User: The target is a WKF domain-containing protein from Carpediemonas membranifera, possibly just one domain of it.
Target sequence: MPSSKQTVEKKERKERESSTSRIEKKQSFVKNSMTDESVENVKTYLKQWSLKNREKENTWKFHKRTQKRIQALMFQKDVLSKNYFDMACKYFTESKGAARDAVIADARKIIDDNERASDAKKEANKPVVRRAKKLLEDLDEFE
Starting minibinder: MDKEELLDKYYDELISDGYEFASKVKELNKEEEKKGNEEYSEEYKEKLKKFKREFLSKAYKIAKKLREKYDLKDEADDILDFAEDLVSIVIN

Predicted structure:
């Protein structure tokens, strides 16, 4: 009885730490690889998109590369503020292509990895997980 | 070696390969910026494709090992998805 319980707890802890490792590795890679210019381009793109129907002289145009940057950045609170995250959620709500599917998959992966994480890692992951859940709620893609 | 330790090791390897890829692209971008062109040169496009292919080839080798040696098909797909995420971060 005690021996069996201890074995299960040990195995569960290892699995949680491995899953959390992917979230942390990707977060660090994003922070180390994205330039300030790339982030500013994302902010401008989202702002112009959000205003395109309210301003006659708005010059917003679809830009595939910038859309991919949004996908890489949107879950990172330290990189993209809440205001721009909300714009990104709305942006993908109105999207129907492969980019929408990709961001849904990313959000689900974040949530799944965190469910296996240790308690300490779950605390560190809260901002990213909160954004992943918010995105899925906005897209009506609960699972 | 258990499954979790194995996967963590391969993700570390893939991240290390990703930083090497990012370093090559960073240098390529510096060279292209010196040219002052408004559009990417054909040399830039060819080198970028080469660096991307080299990185993804390493990811495919890891995925192949996971499938064939360890019978971990879902985890192999996760590795490839993660590699594509790193490519997107580096080149976009």
């Amino acid at each position: 009885m005690p021996s069996s319980k201890q074995t299960v707890e040990k195995k569960e802890r290892k699995e949680r730490e491995s899953s959390t490792s992917r979230i942390e590795k990707k977060q660090s890679f994003v922070k180390n690889s994205m330039t300030d210019e790339s982030v500013e381009n994302v902010k401008t793109y989202l702002k112009q998109w959000s205003l395109k129907n309210r301003e006659k002289e708005n010059t917003w145009k679809f830009h595939k590369r910038t859309q991919k940057r949004i996908q890489a950045l949107m879950f990172q609170k330290d990189v993209l503020s809440k205001n721009y995250f909300d714009m990104a959620c709305k942006y993908f709500t109105e999207s129907k292509g492969a980019a929408r599917d990709a961001v849904i998959a990313d959000a689900r992966k974040i949530i799944d990895d965190n469910e296996r994480a240790s308690d300490a890692k779950k605390e560190a992951n809260k901002p990213v997980v909160r954004r992943a859940k918010k995105l899925l709620e906005d897209l009506d893609e609960f699972e | 070696m258990d499954k979790e330790e194995l996967l963590d090791k391969y993700y570390d390897e893939l991240i290390s390969d990703g930083y090497e890829f990012a370093s090559k692209v960073k240098e390529l971008n510096k060279e292209e910026e010196k040219k002052g062109n408004e559009e990417y040169s054909e040399e830039y496009k060819e080198k970028l494709k080469k660096f991307k292919r080299e990185f993804l080839s390493k990811a495919y080798k890891i995925a192949k090992k996971l499938r064939e040696k360890y019978d971990l098909k879902d985890e192999a797909d996760d590795i490839l998805d993660f590699a594509e995420d790193l490519v997107s971060i580096v080149i976009n």
Where does the binder sit?

Advisor: On a mostly helical, basic surface. Target R22, K25 and K26 lie along a helix leading to hydrophobic F29 and V30, then N32 and S33, with R65, K68 and R69 nearby. The binder meets this site mainly with helices 1 and 3. All structures here are predicted, and every verdict on binding is computed from them rather than measured.

User: With that design as the template, how does F82I affect the bound state?

Advisor: It is predicted to be greatly destabilised. Binder F82, in helix 3, rests against target K26, and the mutant has no reliable placement. A flat ring may cover the lysine's hydrocarbon stem better than branched isoleucine does.

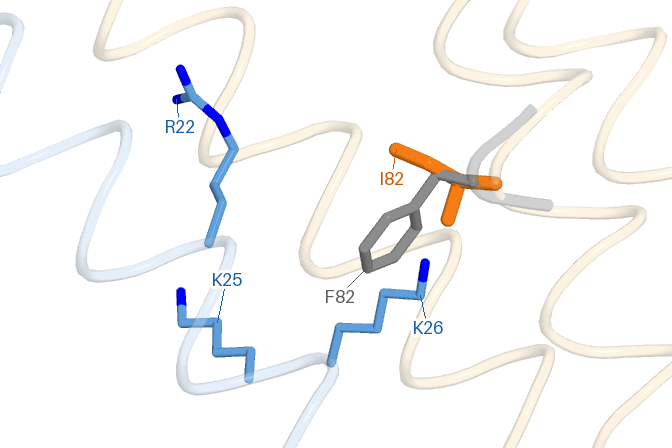
F82I beside target R22, K25 and K26, with the old side chain gray, the new one orange and target residues blue. Each close-up shows one of several predicted models, with close polar atoms joined by dashes; only those that persist from model to model count as bonds in the text.

User: Is the complex more or less stable with S88D+V90K?

Advisor: Far less stable in the prediction, with no convincing pose. In helix 3, S88 has no steady partner, while V90 lies against target F29. Lysine may put charge into that hydrophobic contact, though the aspartate could share the blame.

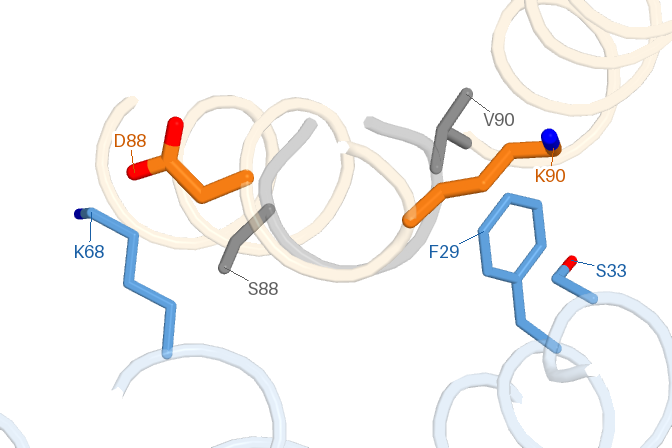
S88D+V90K laid onto the earlier pose, near target F29, S33 and K68.

User: Good or bad for binding: A22T?

Advisor: Good, as modelled. Alanine at this helix 1 position makes no lasting contact, whereas threonine touches target S33 and hydrogen bonds to it. That small polar fit seems to outweigh losing the salt bridge from binder D8 to target K25. This mutant becomes the template.

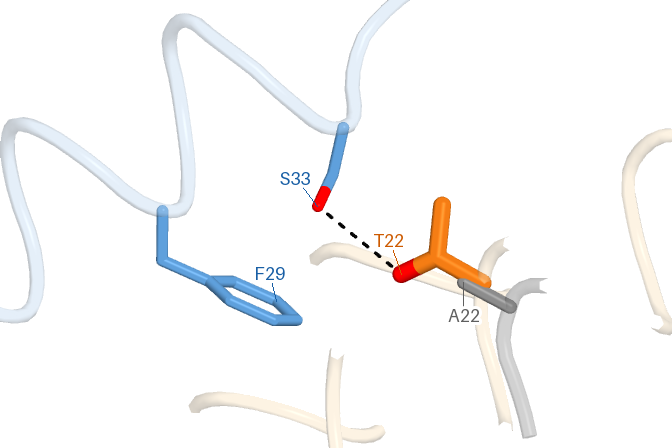
A22T with target F29 and S33.

User: Does I15Q+Y40H tighten or loosen binding?

Advisor: It is expected to loosen it greatly, and no dependable pose remains. I15, in helix 1, sits against target K25 and F29, and loop residue Y40 hydrogen bonds to target R65. Glutamine brings polarity to a greasy contact and histidine has less reach, so either could be responsible.

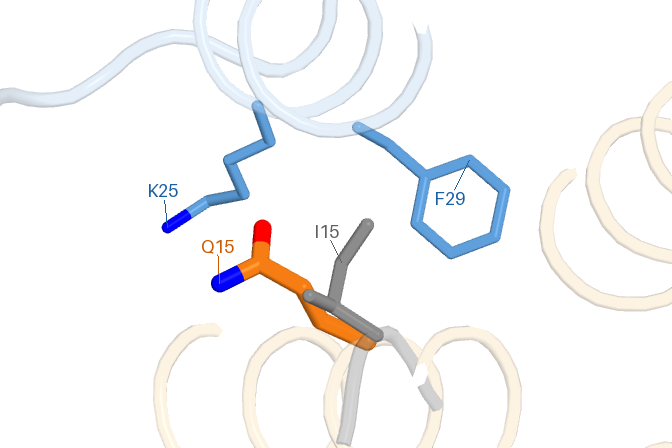
I15Q laid onto the earlier pose, beside target K25 and F29.

User: Would D85E+N92W make the binder better?

Advisor: Probably not; predicted binding is much worse. D85, in helix 3, pairs with target K26. Terminal N92 touches target K68 and makes a backbone hydrogen bond to target R69. The mutant's position is uncertain, perhaps because the longer acid or the bulky indole fits poorly.

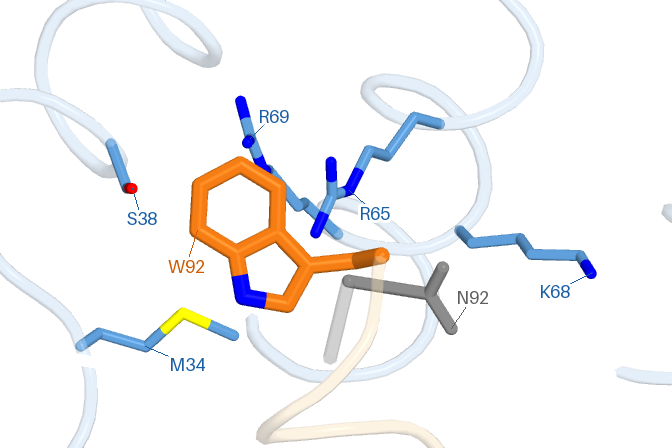
N92W laid onto the earlier pose, near target R65, K68 and R69.

User: What does G18R+F82Q do to the bound state?

Advisor: It destabilises it severely in the model, leaving no trustworthy pose. G18, in helix 1, only grazes target F29, so arginine may crowd that spot. Glutamine also removes the F82 ring from target R22 and K26, a loss that could suffice given F82I.

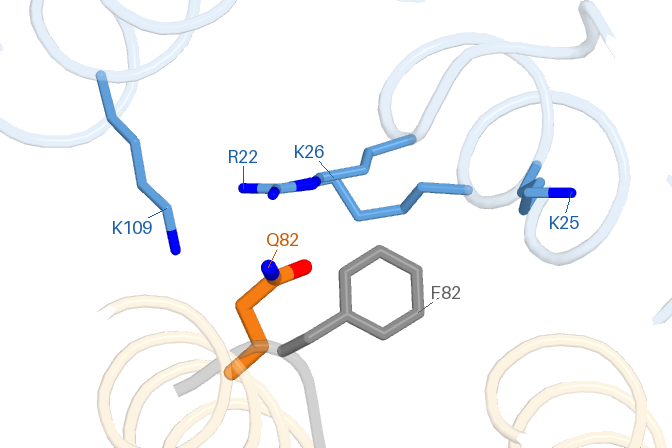
F82Q laid onto the earlier pose, beside target R22, K25 and K26.

User: Would I15L give a more or less stable complex?

Advisor: Less stable, according to the prediction. Leucine touches target K25 and F29 just as isoleucine does. Elsewhere, binder E4 gains a salt bridge to target R22, while binder Y11, F82 and I89 lose some packing. These mixed changes don't clearly explain the decline.

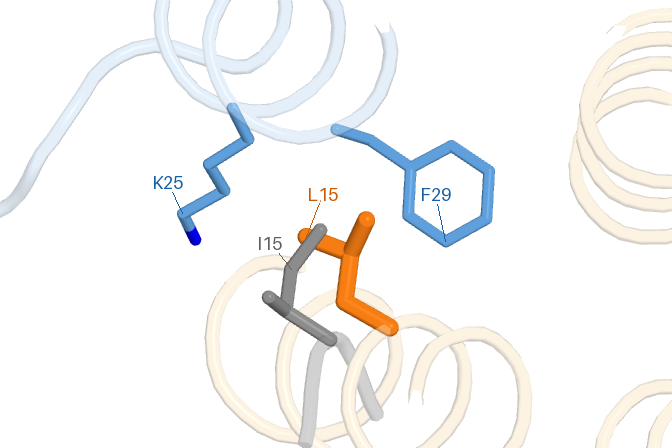
I15L with target K25 and F29.

User: Is T22Y+N92F good or bad for binding?

Advisor: Very bad, computationally, with no settled pose. Tyrosine replaces the threonine that hydrogen bonds to target S33, and phenylalanine replaces the asparagine beside target K68 and R69. Either ring may be too large for its place.

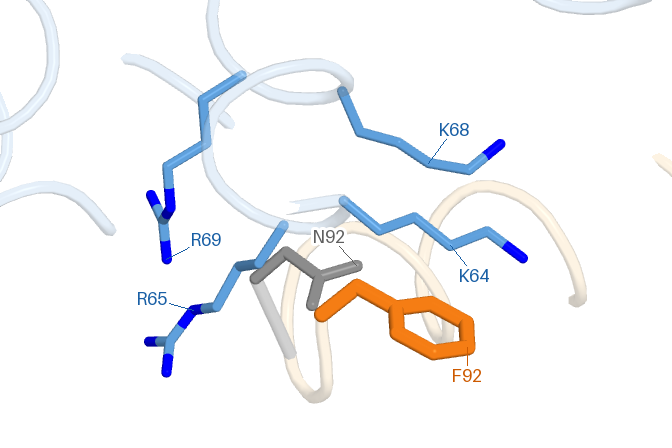
N92F near target R65, K68 and R69.

User: With I15L+S88A, is binding tightened or loosened?

Advisor: Tightened, going by the model. L15 keeps target K25 and F29, while A88, unlike serine, touches target K68 and makes a backbone hydrogen bond to target R69. Binder D78 and D81 gain salt bridges to target K109, and D8 regains target K25, though binder Y40 loses target R65. Since I15L alone does worse, S88A appears to supply the benefit, perhaps by adding a nonpolar, helix-favouring surface. Both mutations enter the template.

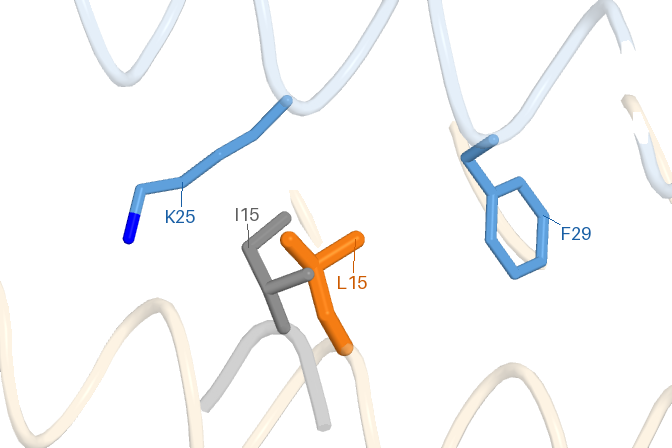
I15L in the double mutant, with target K25 and F29.

User: Would Y11W improve the binder?

Advisor: Probably not; it is predicted to be far worse. Y11, in helix 1, lies against target R22 and K25 and hydrogen bonds to the arginine. Tryptophan yields no credible pose, suggesting that a bigger ring without the hydroxyl fits badly.

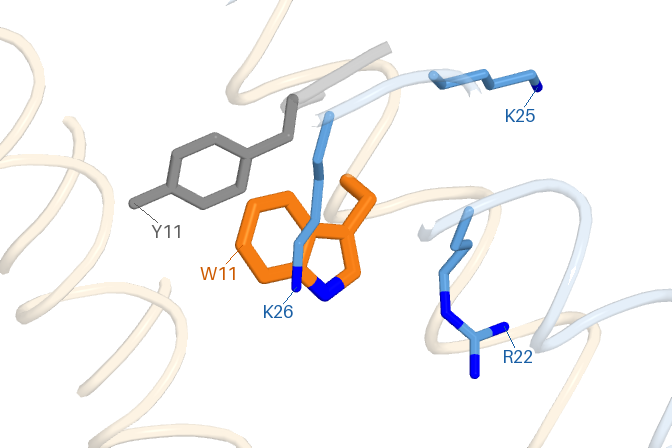
Y11W beside target R22, K25 and K26.

User: How would you characterise the bound state with D8E+L86W?

Advisor: Strongly destabilised in the prediction, with no reliable placement. D8, in helix 1, hydrogen bonds to target S21 and pairs with target K25, while L86, in helix 3, touches target F29. Both replacements keep the general chemistry but add size, which may upset a close fit.

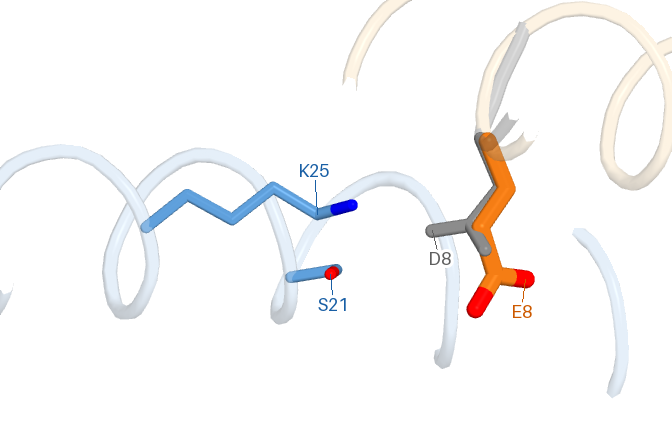
D8E laid onto the earlier pose, beside target S21 and K25.

User: If E4H+D81E goes in, is the complex more or less stable?

Advisor: About equally stable, as computed. Position 4, early in helix 1, trades contact with target S18 for target E15. In helix 3, E81 keeps the salt bridge to target K109 but sits near the like charge of target D106. Neither exchange offers an evident gain, and the template stays.

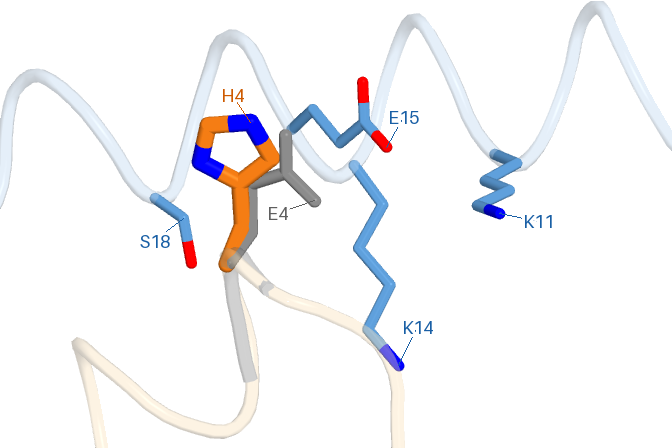
E4H near target K14, E15 and S18.

User: Good or bad for binding: D8Q+T22V?

Advisor: Predicted to be very bad, without a convincing pose. Glutamine lacks the charge that pairs with target K25, and valine keeps threonine's shape but lacks the hydroxyl that bonds to target S33. Either polar loss could matter.

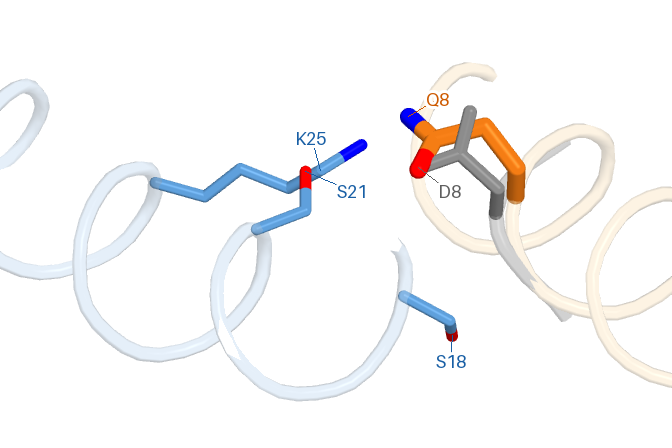
D8Q laid onto the earlier pose, near target S18, S21 and K25.

User: Does Y11L tighten or loosen binding?

Advisor: It loosens it sharply in the model. Leucine touches target R22, K25 and K26 but cannot make tyrosine's hydrogen bond. The pose shifts, and although binder E4 and L7 pick up target R22, binder D8 loses its bridge to target K25 and T22 its bond to target S33. Tyrosine seems to help hold helix 1 in register.

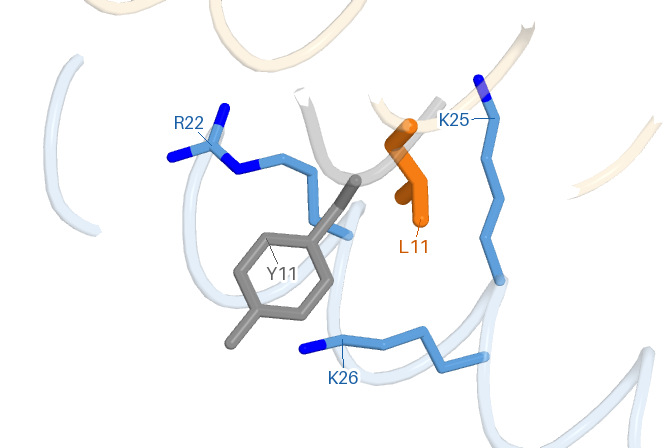
Y11L with target R22, K25 and K26.

User: Would L15V+A88S make a better binder?

Advisor: Probably not; modelled binding is much worse. Shorter valine keeps target K25 but no longer reaches F29. Serine gives up target K68 and R69 and only brushes A72. Both positions lose contacts, so neither can be singled out.

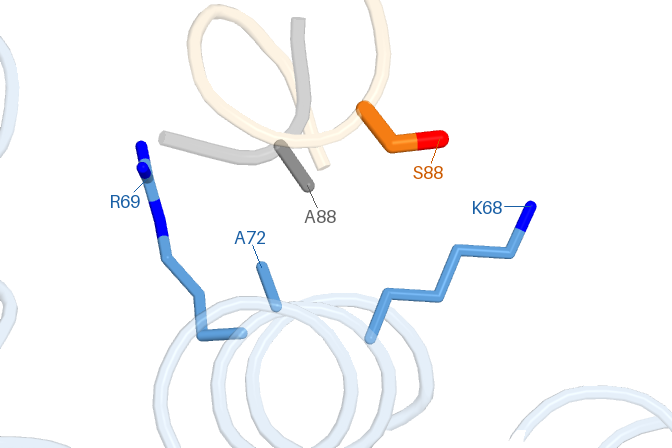
A88S near target K68, R69 and A72.

User: What is the impact of D2S+A88F on the bound state?

Advisor: It is predicted to be stabilised. Position 2, in the opening loop, has no steady contact before or after. F88 gives up alanine's backbone bond to target R69 but spreads across target K68, Q71 and A72. The pose shifts, binder Y40 regains target R65, and binder D81 pairs with target R22. The ring's broader packing is a plausible cause, although D2S is not tested separately. Both join the template.

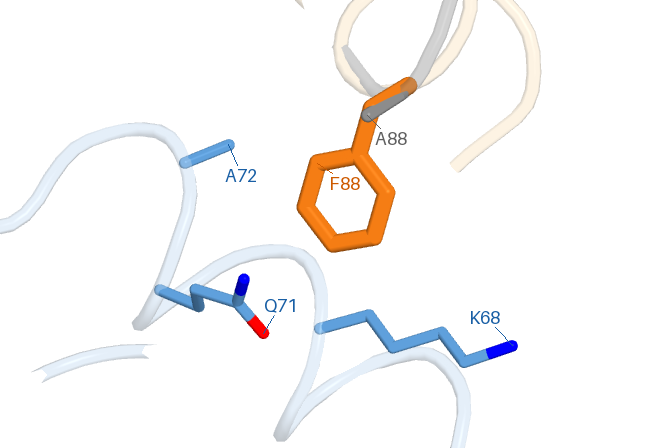
A88F with target K68, Q71 and A72, the old binder laid onto the new pose.

User: Is the complex more or less stable with E4K+L15W?

Advisor: Much less stable, as computed, and no dependable pose emerges. E4 touches target S18, and lysine there brings positive charge toward a basic helix. Tryptophan may also overfill leucine's place against target K25 and F29.

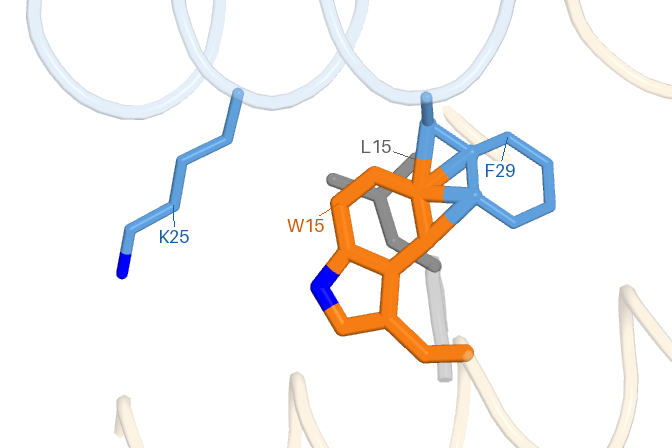
L15W beside target K25 and F29.

User: Is Y11Q+L86K good or bad for binding?

Advisor: Very bad in the prediction, with the placement left uncertain. Glutamine removes the ring lying on target R22 and K25, and lysine puts charge where leucine meets target F29. Each plausibly sacrifices nonpolar packing.

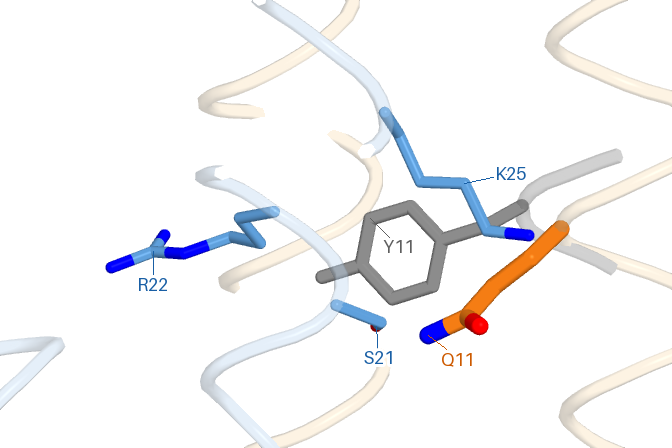
Y11Q laid onto the earlier pose, near target S21, R22 and K25.

User: With E4H+L7W, is binding tightened or loosened?

Advisor: Greatly loosened, by the look of the prediction, with no trustworthy pose. In helix 1, E4 touches target S18 and L7 only skims it. E4H is tolerated alongside D81E in an earlier template, so suspicion falls on the bulky tryptophan, without proof.

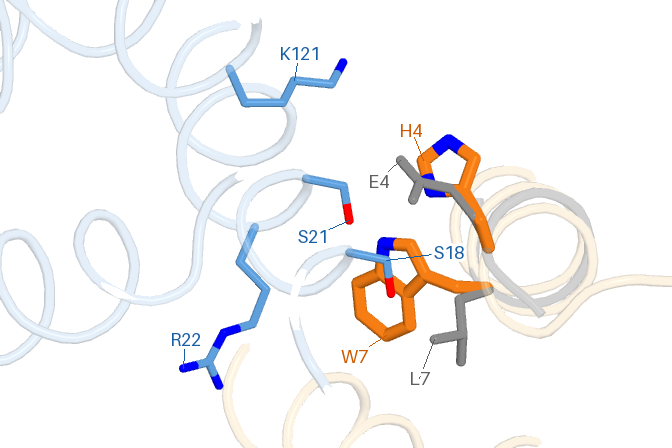
E4H+L7W laid onto the earlier pose, near target S18, S21 and R22.

User: Which design comes out best overall?

Advisor: The one carrying D2S+I15L+A22T+S88F. Its interface is modelled with confidence, and its predicted binding is far better than the starting design's.
Final sequence: MSKEELLDKYYDELLSDGYEFTSKVKELNKEEEKKGNEEYSEEYKEKLKKFKREFLSKAYKIAKKLREKYDLKDEADDILDFAEDLVFIVIN

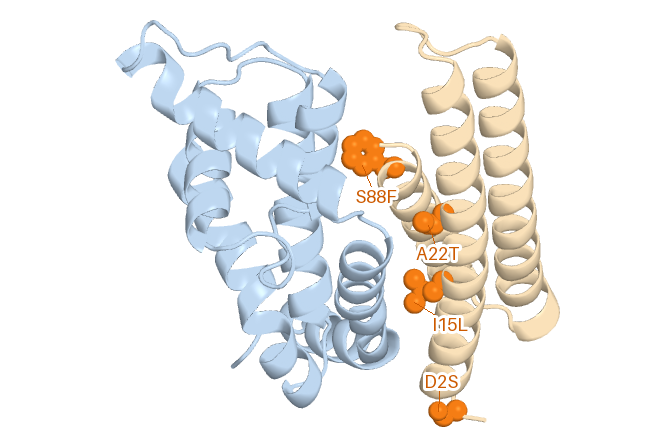
The whole final complex, with the target pale blue, the binder pale orange and side chains that differ from the start as orange spheres.

User: So what does this target want from a binder?

Advisor: The predictions favour medium-sized hydrophobic side chains around target F29, supplied by binder L15, L86, I89 and V90, with Y19 alongside hydrogen bonding to target N32. They favour rings against the stems of the basic residues: binder Y11 and F82 on target R22, K25 and K26, and F88 on target K68, Q71 and A72.

Acids complement the charged tips, with binder D8 and D12 meeting target K25, and D78, D81 and D85 sharing target R22, K26 and K109. A small hydroxyl-bearing residue suits binder position 22, beside target S33, while binder Y40 and the backbone of the binder's tail engage target R65 and R69.

The predictions argue most directly against replacing Y11 or F82. With less certainty, because those mutations come in pairs, they also discourage charged or polar substitutions in the hydrophobic cluster around target F29, and large rings at binder positions 7, 15, 22, 86 and 92.